Nanobody variants against a bacterial nucleotidyltransferase

The target, a bacterial nucleotidyltransferase: MKKTKNGKEIIKILRQNYKVISNTYGVVSIAVFGSYAKNKQKKRSDIDIFVELKEKYKTFDNFMELKFFLEKIVGRKIDLLIKESIREELKSRIFKEAVYV

The starting nanobody binder, numbered sequentially along its chain: DVQLVESGGGLVQPGGSLRLSCAASGFTISTYNIGWFRQAPGKEREFIGAIISKYNRTYYAVSEKGRFTISRDNSKNTLYLQMNSLRPEDTAVYYCAAGRGDFGFLSSELEIDYWGQGTLVTVSS

Structure prediction before any mutation:
Amino acid sequence: MKKTKNGKEIIKILRQNYKVISNTYGVVSIAVFGSYAKNKQKKRSDIDIFVELKEKYKTFDNFMELKFFLEKIVGRKIDLLIKESIREELKSRIFKEAVYV
Amino acid sequence: DVQLVESGGGLVQPGGSLRLSCAASGFTISTYNIGWFRQAPGKEREFIGAIISKYNRTYYAVSEKGRFTISRDNSKNTLYLQMNSLRPEDTAVYYCAAGRGDFGFLSSELEIDYWGQGTLVTVSS
Repeated sequence: MKKTKNGKEIIKILRQNYKVISNTYGVVSIAVFGSYAKNKQKKRSDIDIFVELKEKYKTFDNFMELKFFLEKIVGRKIDLLIKESIREELKSRIFKEAVYV
Repeated sequence: DVQLVESGGGLVQPGGSLRLSCAASGFTISTYNIGWFRQAPGKEREFIGAIISKYNRTYYAVSEKGRFTISRDNSKNTLYLQMNSLRPEDTAVYYCAAGRGDFGFLSSELEIDYWGQGTLVTVSS
């Protein structure tokens, strides 16, 4: 029986791959938020992640390649956001609950 | 106030074409990221593509479809989705969406400030 990974397991996987995440995709910081950060995920929950990217890496191709890479290593769909694109009214709550890798 | 109103949906045979329109009011579409999503029965809503105002460029989901083209007419404050070579798998409710994020690609619902009500496209033989 396949168990749903929790937020700690997701963070561990991201840390194990941090070199690739940082060097290949230009990630300055990466955090998990939402249900996985609060340990309230359901079986089909997407994993909410935001990243800060170096300016030269803020391209659609790089963003999508990063998203697919993250999905491959964690084994689940990722709702990926650039930190600055989060709606202003949500920032305070999201940043408060976020768990940085 | 802000409204996005989709039109142009309907029943179409496989291989056919449709052009969807999204009329915007209450804001100027050239200053927003604006794009299209769709939701097939029993599936999650998925990103199709968007025009990103900061770069004045159109981005599409990584898909080999090549069948969809997004365009806009700023004088009419209207966004379009041209769909060609339609397949039954394209059956969905199609939504127009707008967001004010400067650095996003409108590919996440967390970036969306305004949604249209949706227009149904049914592709059936």

All structures and outcomes here are computed predictions, and none has been measured.

Q: Should I expect Ser108 to Thr, in the binder's CDR3 loop, to leave binding intact or change it?

A: Expect a change for the worse. Ser108 hydrogen-bonds to target Asp79 and rests against Leu81, whereas the mutant has no reliable bound structure. Threonine keeps the hydroxyl, so its extra methyl may crowd the site. The starting design remains the incumbent, the best so far, on which each new mutant is built.

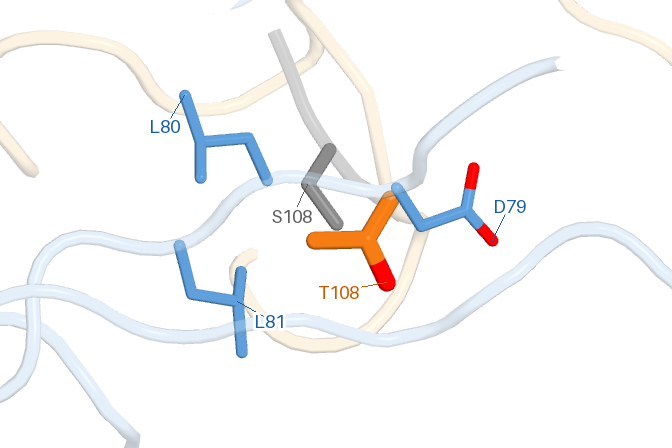
Ser108 to Thr beside target Asp79, Leu80 and Leu81, with the old side chain gray, the new one orange and target residues blue. Here and below, any dashes link polar atoms that lie close in one sampled model; the text counts only contacts that most of the models share.

Q: Does combining Tyr59 to Met in CDR2 with Phe105 to Arg and Leu110 to Phe in CDR3 leave affinity intact?

A: No, predicted affinity drops sharply. In the incumbent, Tyr59 lies against target Phe60, Phe105 against target Thr59, Phe60, Phe63 and Ile82, and Leu110 against target Phe33 and Leu81. The mutant cannot be placed confidently. A charged arginine on that greasy surface is a plausible cause, though no replacement is isolated.

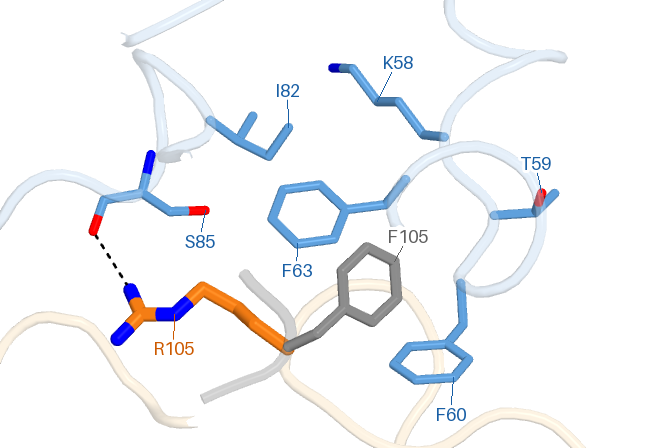
Phe105 to Arg among target Thr59, Phe60, Phe63 and Ile82.

Q: Do Tyr55 to Asp in CDR2, plus Phe103 to Ser and Glu111 to Val in CDR3, weaken the interaction?

A: Yes, the modelled interaction weakens. Tyr55 only grazes target Lys58, but Phe103 meets target Lys58, Ile82 and Glu84, and Glu111 lies along target Leu81 and hydrogen-bonds to Ser85. The new contacts are uncertain; losing the ring or the hydrogen-bonding carboxylate could each matter.

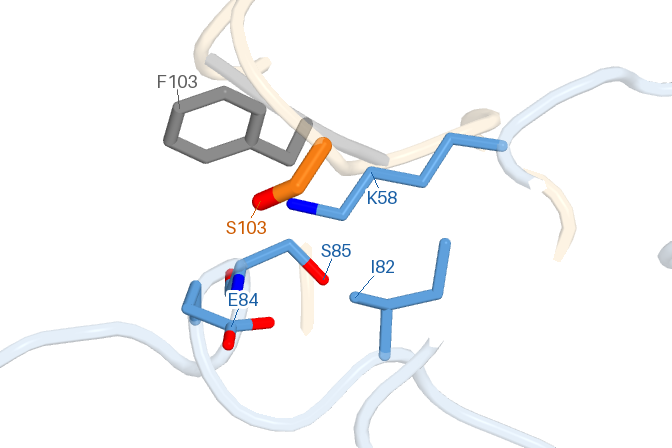
Phe103 to Ser near target Lys58, Ile82 and Glu84.

Q: If we change Ser108 to Arg, do we lose affinity?

A: Yes, predicted affinity falls steeply, and no dependable pose emerges. Arginine might seem a good partner for target Asp79, but together with the threonine result, this suggests that the space beside Asp79 and Leu81 suits only a small side chain.

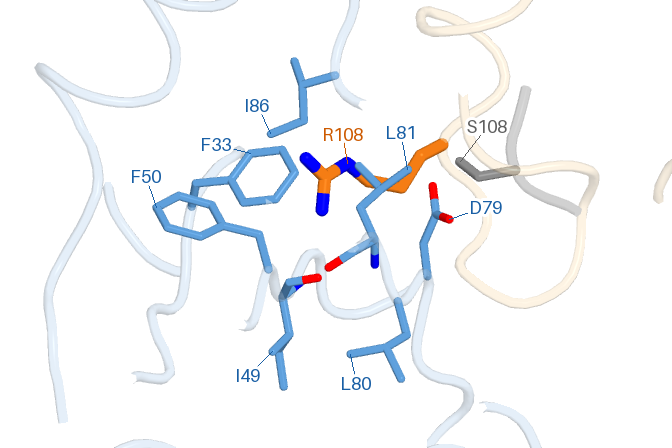
Ser108 to Arg, overlaid on the earlier design's pose, among target Phe33, Asp79 and Leu81.

Q: Should the CDR3 combination of Phe105 to Pro, Glu111 to Asp and Asp113 to Lys be avoided?

A: Yes, predicted binding drops greatly. Lysine could relieve repulsion between binder Asp113 and target Glu89, but proline removes the ring facing target Phe60 and Phe63, and the shorter aspartate may not reach target Ser85. Without a trustworthy pose, these remain inferences.

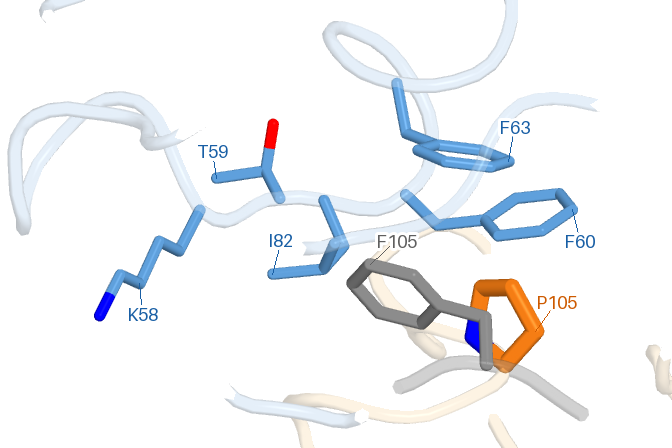
Phe105 to Pro beside target Phe60, Phe63 and Ile82.

Q: Should I expect Ser107 to Thr, in CDR3, to leave binding intact or change it?

A: Expect a large change for the better. Ser107 just brushes target Phe63, while threonine lightly touches target Phe60, Phe63 and Leu80. Its methyl may suit this hydrophobic patch or steady the loop, but such faint contacts do not explain the size of the gain. This mutant becomes the incumbent.

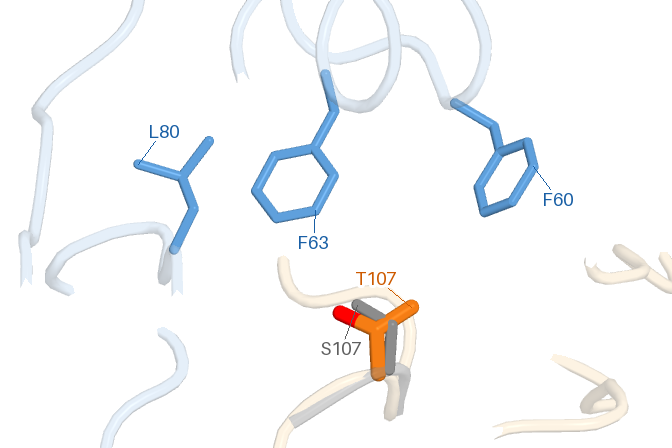
Ser107 to Thr near target Phe60, Phe63 and Leu80.

Q: Does Glu111 to Thr leave the binder's affinity intact?

A: No, computed affinity drops a long way. Threonine still touches target Ser85 but loses the hydrogen bond to it and the contact with Leu81, probably for lack of reach. Elsewhere, binder Phe105 leaves target Thr59, and binder Leu110 loses a backbone hydrogen bond that the incumbent makes with target Arg87.

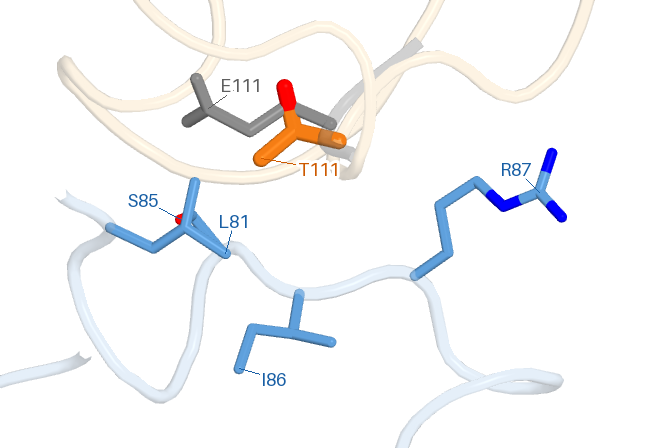
Glu111 to Thr beside target Leu81, Ser85 and Arg87.

Q: Do Gly104 to Glu, Thr107 to Ile and Asp113 to Asn, all in CDR3, weaken the interaction?

A: Yes, the predicted interaction is much weaker, with no clear bound arrangement. Gly104 skims target Ser85 and may give the loop a shape that glutamate cannot adopt. Isoleucine removes the hydroxyl at 107, and neutral asparagine cannot keep the salt bridge from Asp113 to target Arg87. Any of these could contribute.

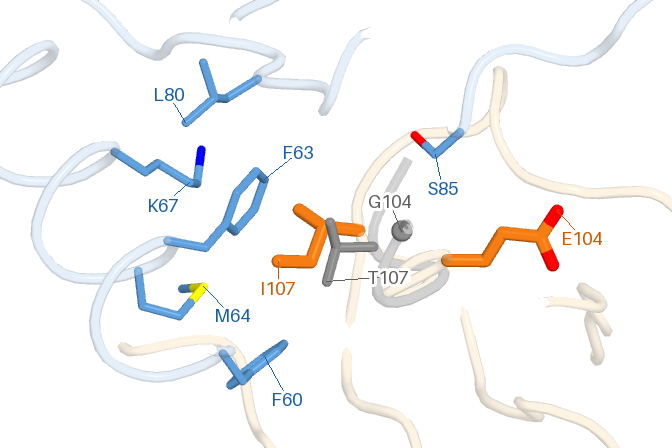
Thr107 to Ile and Gly104 to Glu with target Phe60, Phe63, Leu80 and Ser85.

Q: If we change Gly104 to Asp, Phe105 to Leu and Ser108 to Asn, do we lose affinity?

A: Yes, predicted affinity falls heavily, and the mutant's placement is uncertain. Leucine stays hydrophobic but offers no flat ring to target Phe60 and Phe63. Asparagine may crowd target Asp79, and losing glycine may strain the loop, so the cause cannot be assigned.

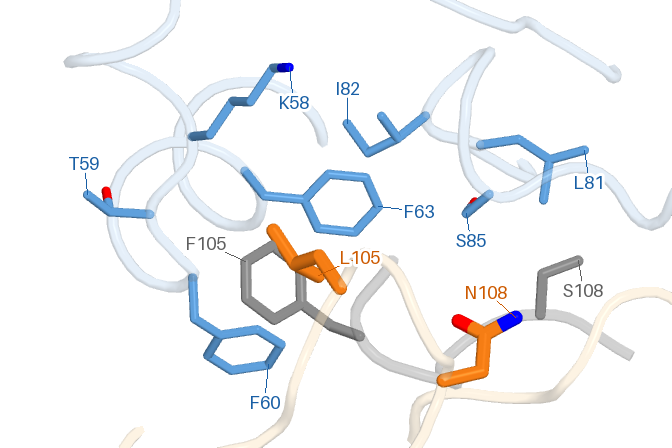
Phe105 to Leu and Ser108 to Asn with target Phe60, Phe63, Leu81 and Ile82.

Q: Should Ile112 to Val, in CDR3, be avoided?

A: Not necessarily; it is predicted to be neutral. Either side chain only grazes target Arg87. Binder Thr107 settles against target Phe63, while binder Phe105 loses target Ile82 and the backbone bond to target Arg87 disappears, suggesting that neither lost contact is indispensable. The incumbent stays.

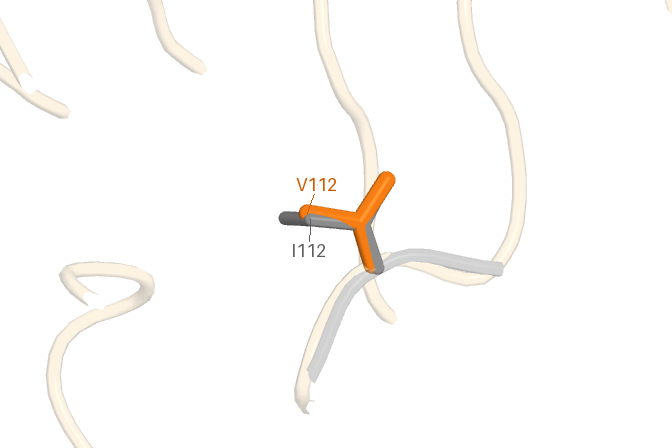
Ile112 to Val, with no target residue close enough to draw.

Q: Should I expect Phe103 to Leu to leave binding intact or change it?

A: Expect a change for the worse. The incumbent's ring rests on target Lys58 and Glu84, whereas leucine meets Glu84 and Ser85. Losing contact with Lys58 from this position may be the cost, even though binder Tyr55 gains a hydrogen bond to that residue's backbone.

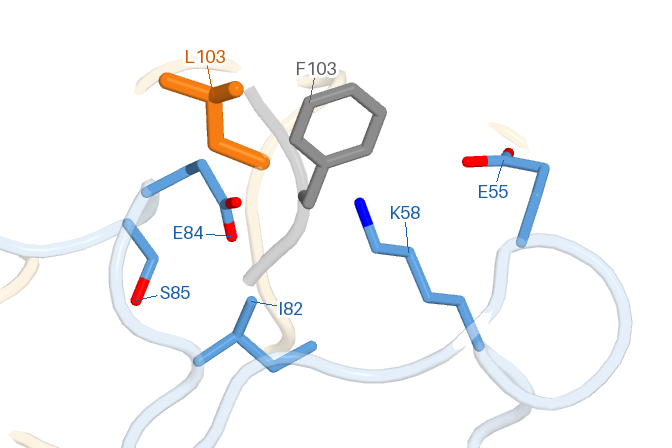
Phe103 to Leu near target Lys58, Glu84 and Ser85.

Q: Do Tyr55 to Asp, Gly101 to Ser and Phe103 to Tyr together leave affinity intact?

A: Yes, predicted affinity is about the same. Asp55 makes no steady contact, Ser101 in CDR3 presses on target Ser85, and Tyr103 trades target Lys58 for Ser85 while keeping Glu84. Leucine makes the same trade and fares worse, so the ring or the accompanying replacements may compensate. None is carried forward.

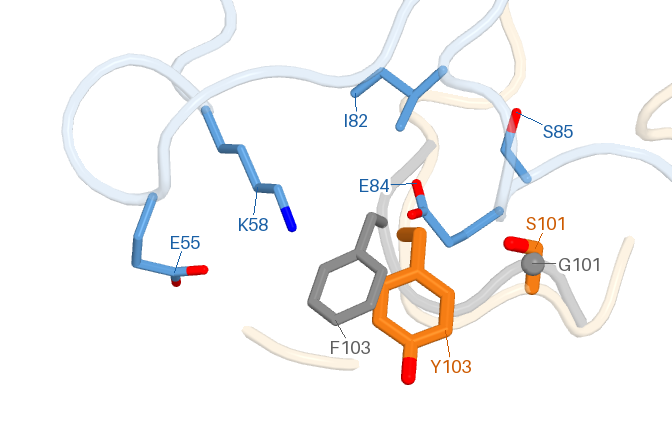
Phe103 to Tyr and Gly101 to Ser with target Lys58, Glu84 and Ser85.

Q: Does Asp113 to Glu weaken the interaction between binder and target?

A: No, the modelled interaction is essentially unaffected. Aspartate forms a salt bridge with target Arg87 but sits near the negative Glu89. Glutamate simply leans on Arg87, so the lost attraction and relieved repulsion may cancel. The incumbent keeps Asp113.

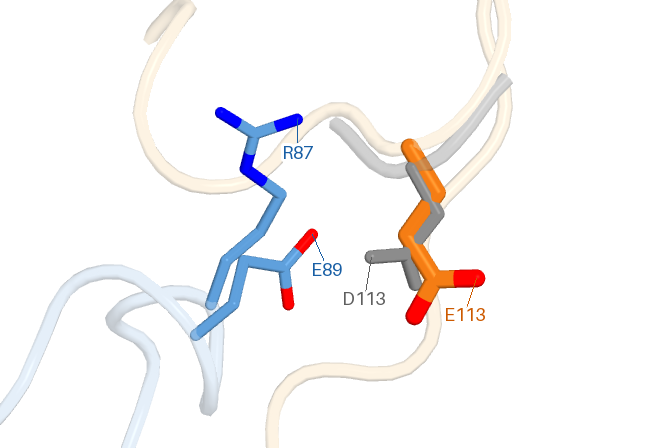
Asp113 to Glu beside target Arg87 and Glu89.

Q: If we change Phe103 to Tyr, Phe105 to Ile and Ser108 to His, do we lose affinity?

A: Yes, computed affinity falls sharply, leaving no reliable view of the contacts. Tyr103 has already appeared in a neutral mutant, so suspicion falls more on the missing ring at 105 and the bulky histidine where serine meets target Asp79.

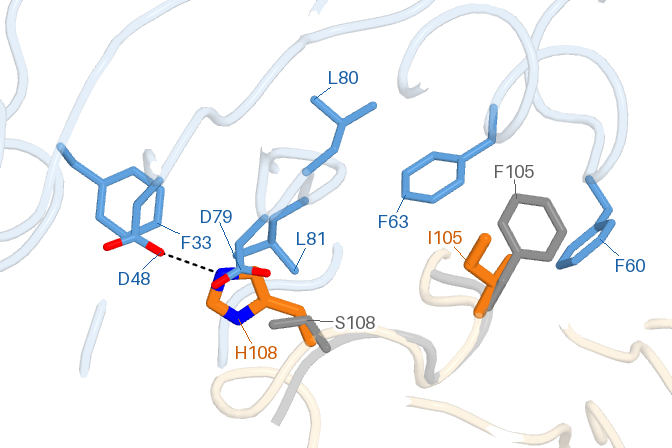
Phe105 to Ile and Ser108 to His with target Phe60, Phe63, Asp79 and Leu81.

Q: Should Gly101 to Ser on its own be avoided?

A: Not necessarily; its predicted effect is neutral. Glycine scarcely reaches target Ser85, while serine sits against it, and binder Phe103 now does too. Added contact need not improve a design, and the incumbent is unchanged.

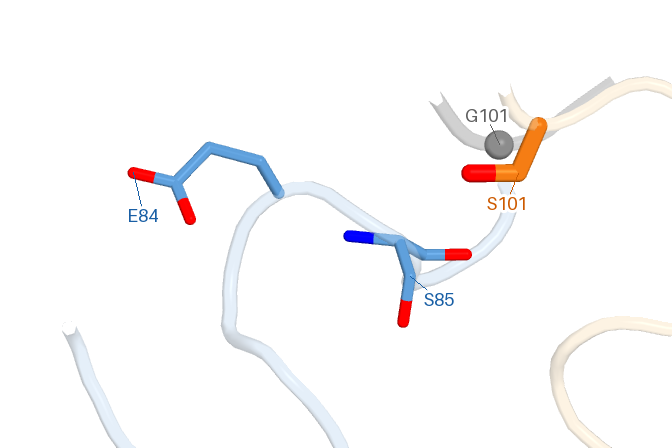
Gly101 to Ser near target Glu84 and Ser85.

Q: Should I expect Lys54 to Arg in CDR2, with Phe103 to Glu and Leu110 to Tyr, to leave binding intact or change it?

A: Expect a change for the better. Arg54 preserves the salt bridge to target Glu55. Glu103 turns the ring's contact with target Lys58 into a salt bridge and still touches Glu84, although it lies near the like-charged Glu55. Tyr110 keeps leucine's contacts, reaches target Asp48, Asp79 and Ile94, and hydrogen-bonds to Asp48. Either new polar interaction could help, but neither is isolated. All three replacements enter the new incumbent.

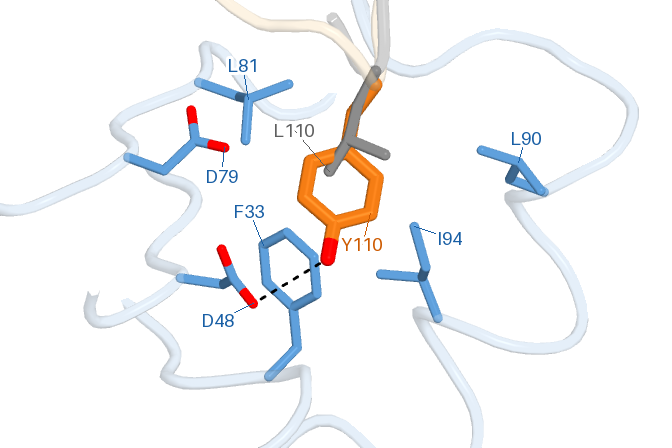
Leu110 to Tyr among target Phe33, Asp48, Asp79, Leu81 and Ile94.

Q: Do Tyr59 to Phe, Gly101 to Ala and Tyr110 to Leu together leave affinity intact?

A: No, predicted affinity actually increases. Phe59 keeps the contact with target Phe60, which binder framework residue Phe47 now rejoins. Ala101 and Glu103 both settle on target Ser85, and Glu103 no longer lies near target Glu55. Leu110 gives up tyrosine's extra contacts but holds target Phe33 and Leu81, so those extras appear dispensable here. The credit cannot be divided, and the whole mutant becomes the incumbent.

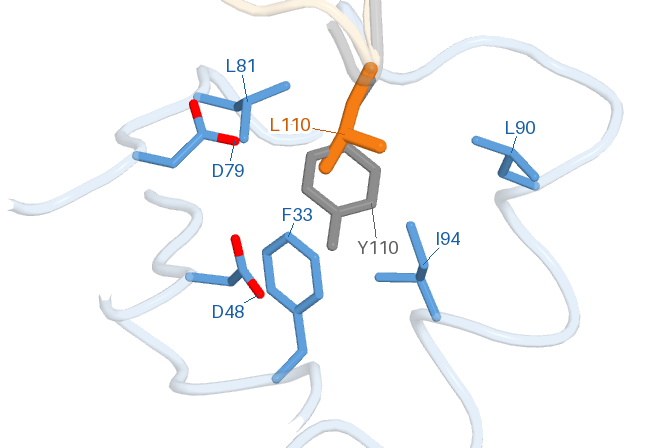
Tyr110 to Leu among target Phe33, Asp48, Leu81 and Ile94.

Q: Do Gly104 to Asn, Thr107 to Tyr and Asp113 to Glu weaken the interaction?

A: Yes, the predicted interaction weakens greatly, and no convincing pose remains. Glu113 is neutral in an earlier incumbent, which points toward the other replacements. Gly104 lightly touches target Ile82 and Ser85, as Thr107 does target Phe60, Phe63 and Leu80, but light contact may not mean spare room.

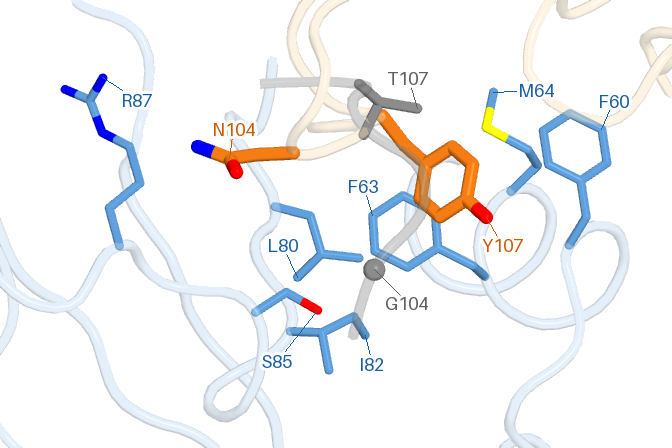
Thr107 to Tyr and Gly104 to Asn with target Phe60, Phe63, Leu80, Ile82 and Ser85.

Q: If we change Leu110 to Val, do we lose affinity?

A: Yes, predicted affinity falls steeply. Valine keeps target Leu81 and picks up Leu90, but loses Phe33 and the backbone bond to Arg87. Binder Arg100 also loses its salt bridge to target Glu89, and binder Phe47 and Asp113 part from target Phe60 and Arg87, respectively. Unlike leucine or tyrosine, valine may be too short to reach Phe33, unsettling the wider interface.

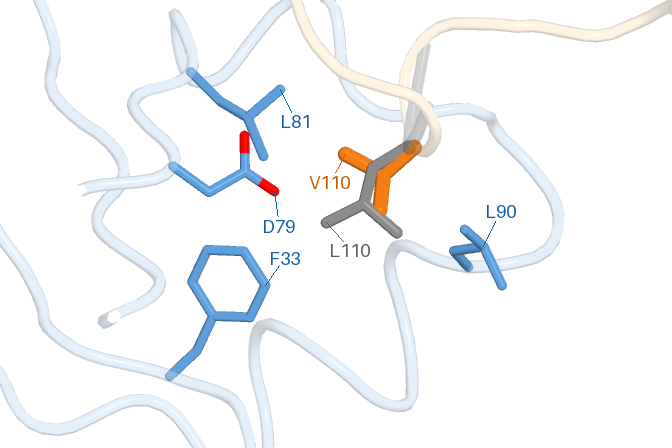
Leu110 to Val beside target Phe33, Leu81 and Leu90.

The best design overall carries Lys54 to Arg, Tyr59 to Phe, Gly101 to Ala, Phe103 to Glu and Ser107 to Thr, and is predicted to bind far better than the start.

Its sequence: DVQLVESGGGLVQPGGSLRLSCAASGFTISTYNIGWFRQAPGKEREFIGAIISRYNRTFYAVSEKGRFTISRDNSKNTLYLQMNSLRPEDTAVYYCAAGRADEGFLTSELEIDYWGQGTLVTVSS

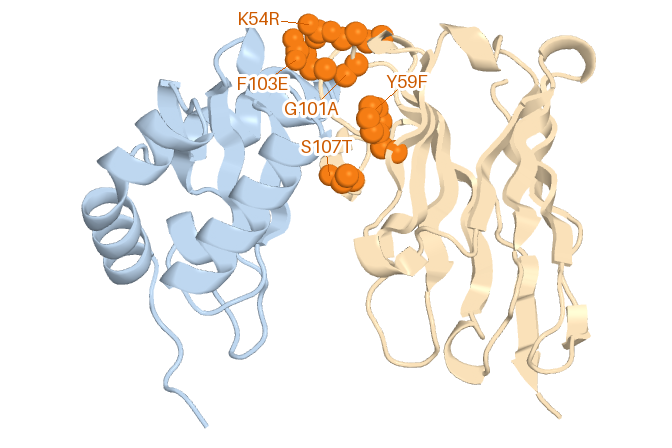
The final complex, with the target pale blue, the binder pale orange and side chains that differ from the start as orange spheres.

The predictions favor an interface carried mainly by CDR3. They prefer an aromatic Phe105 against target Phe60 and Phe63, a small, hydrogen-bonding Ser108 at target Asp79, and a long Glu111 reaching target Leu81 and Ser85. Position 110 appears to need enough hydrophobic length to meet target Phe33, as leucine and tyrosine do. Threonine at 107 is the only replacement that improves predicted binding on its own.

Around this core, the favored design places the rings of Phe47 and Phe59 on target Phe60 and a small Ala101 on target Ser85, and pairs Arg54 and Glu103 with target Glu55 and Lys58. The replacements among these are supported only in combination.

The predictions argue against enlarging Ser108, putting short, branched residues at 110 or 111, or using leucine at 103. Mutants that replace Gly104 or Phe105, or go bulkier than threonine at 107, also fare far worse, though always alongside other replacements.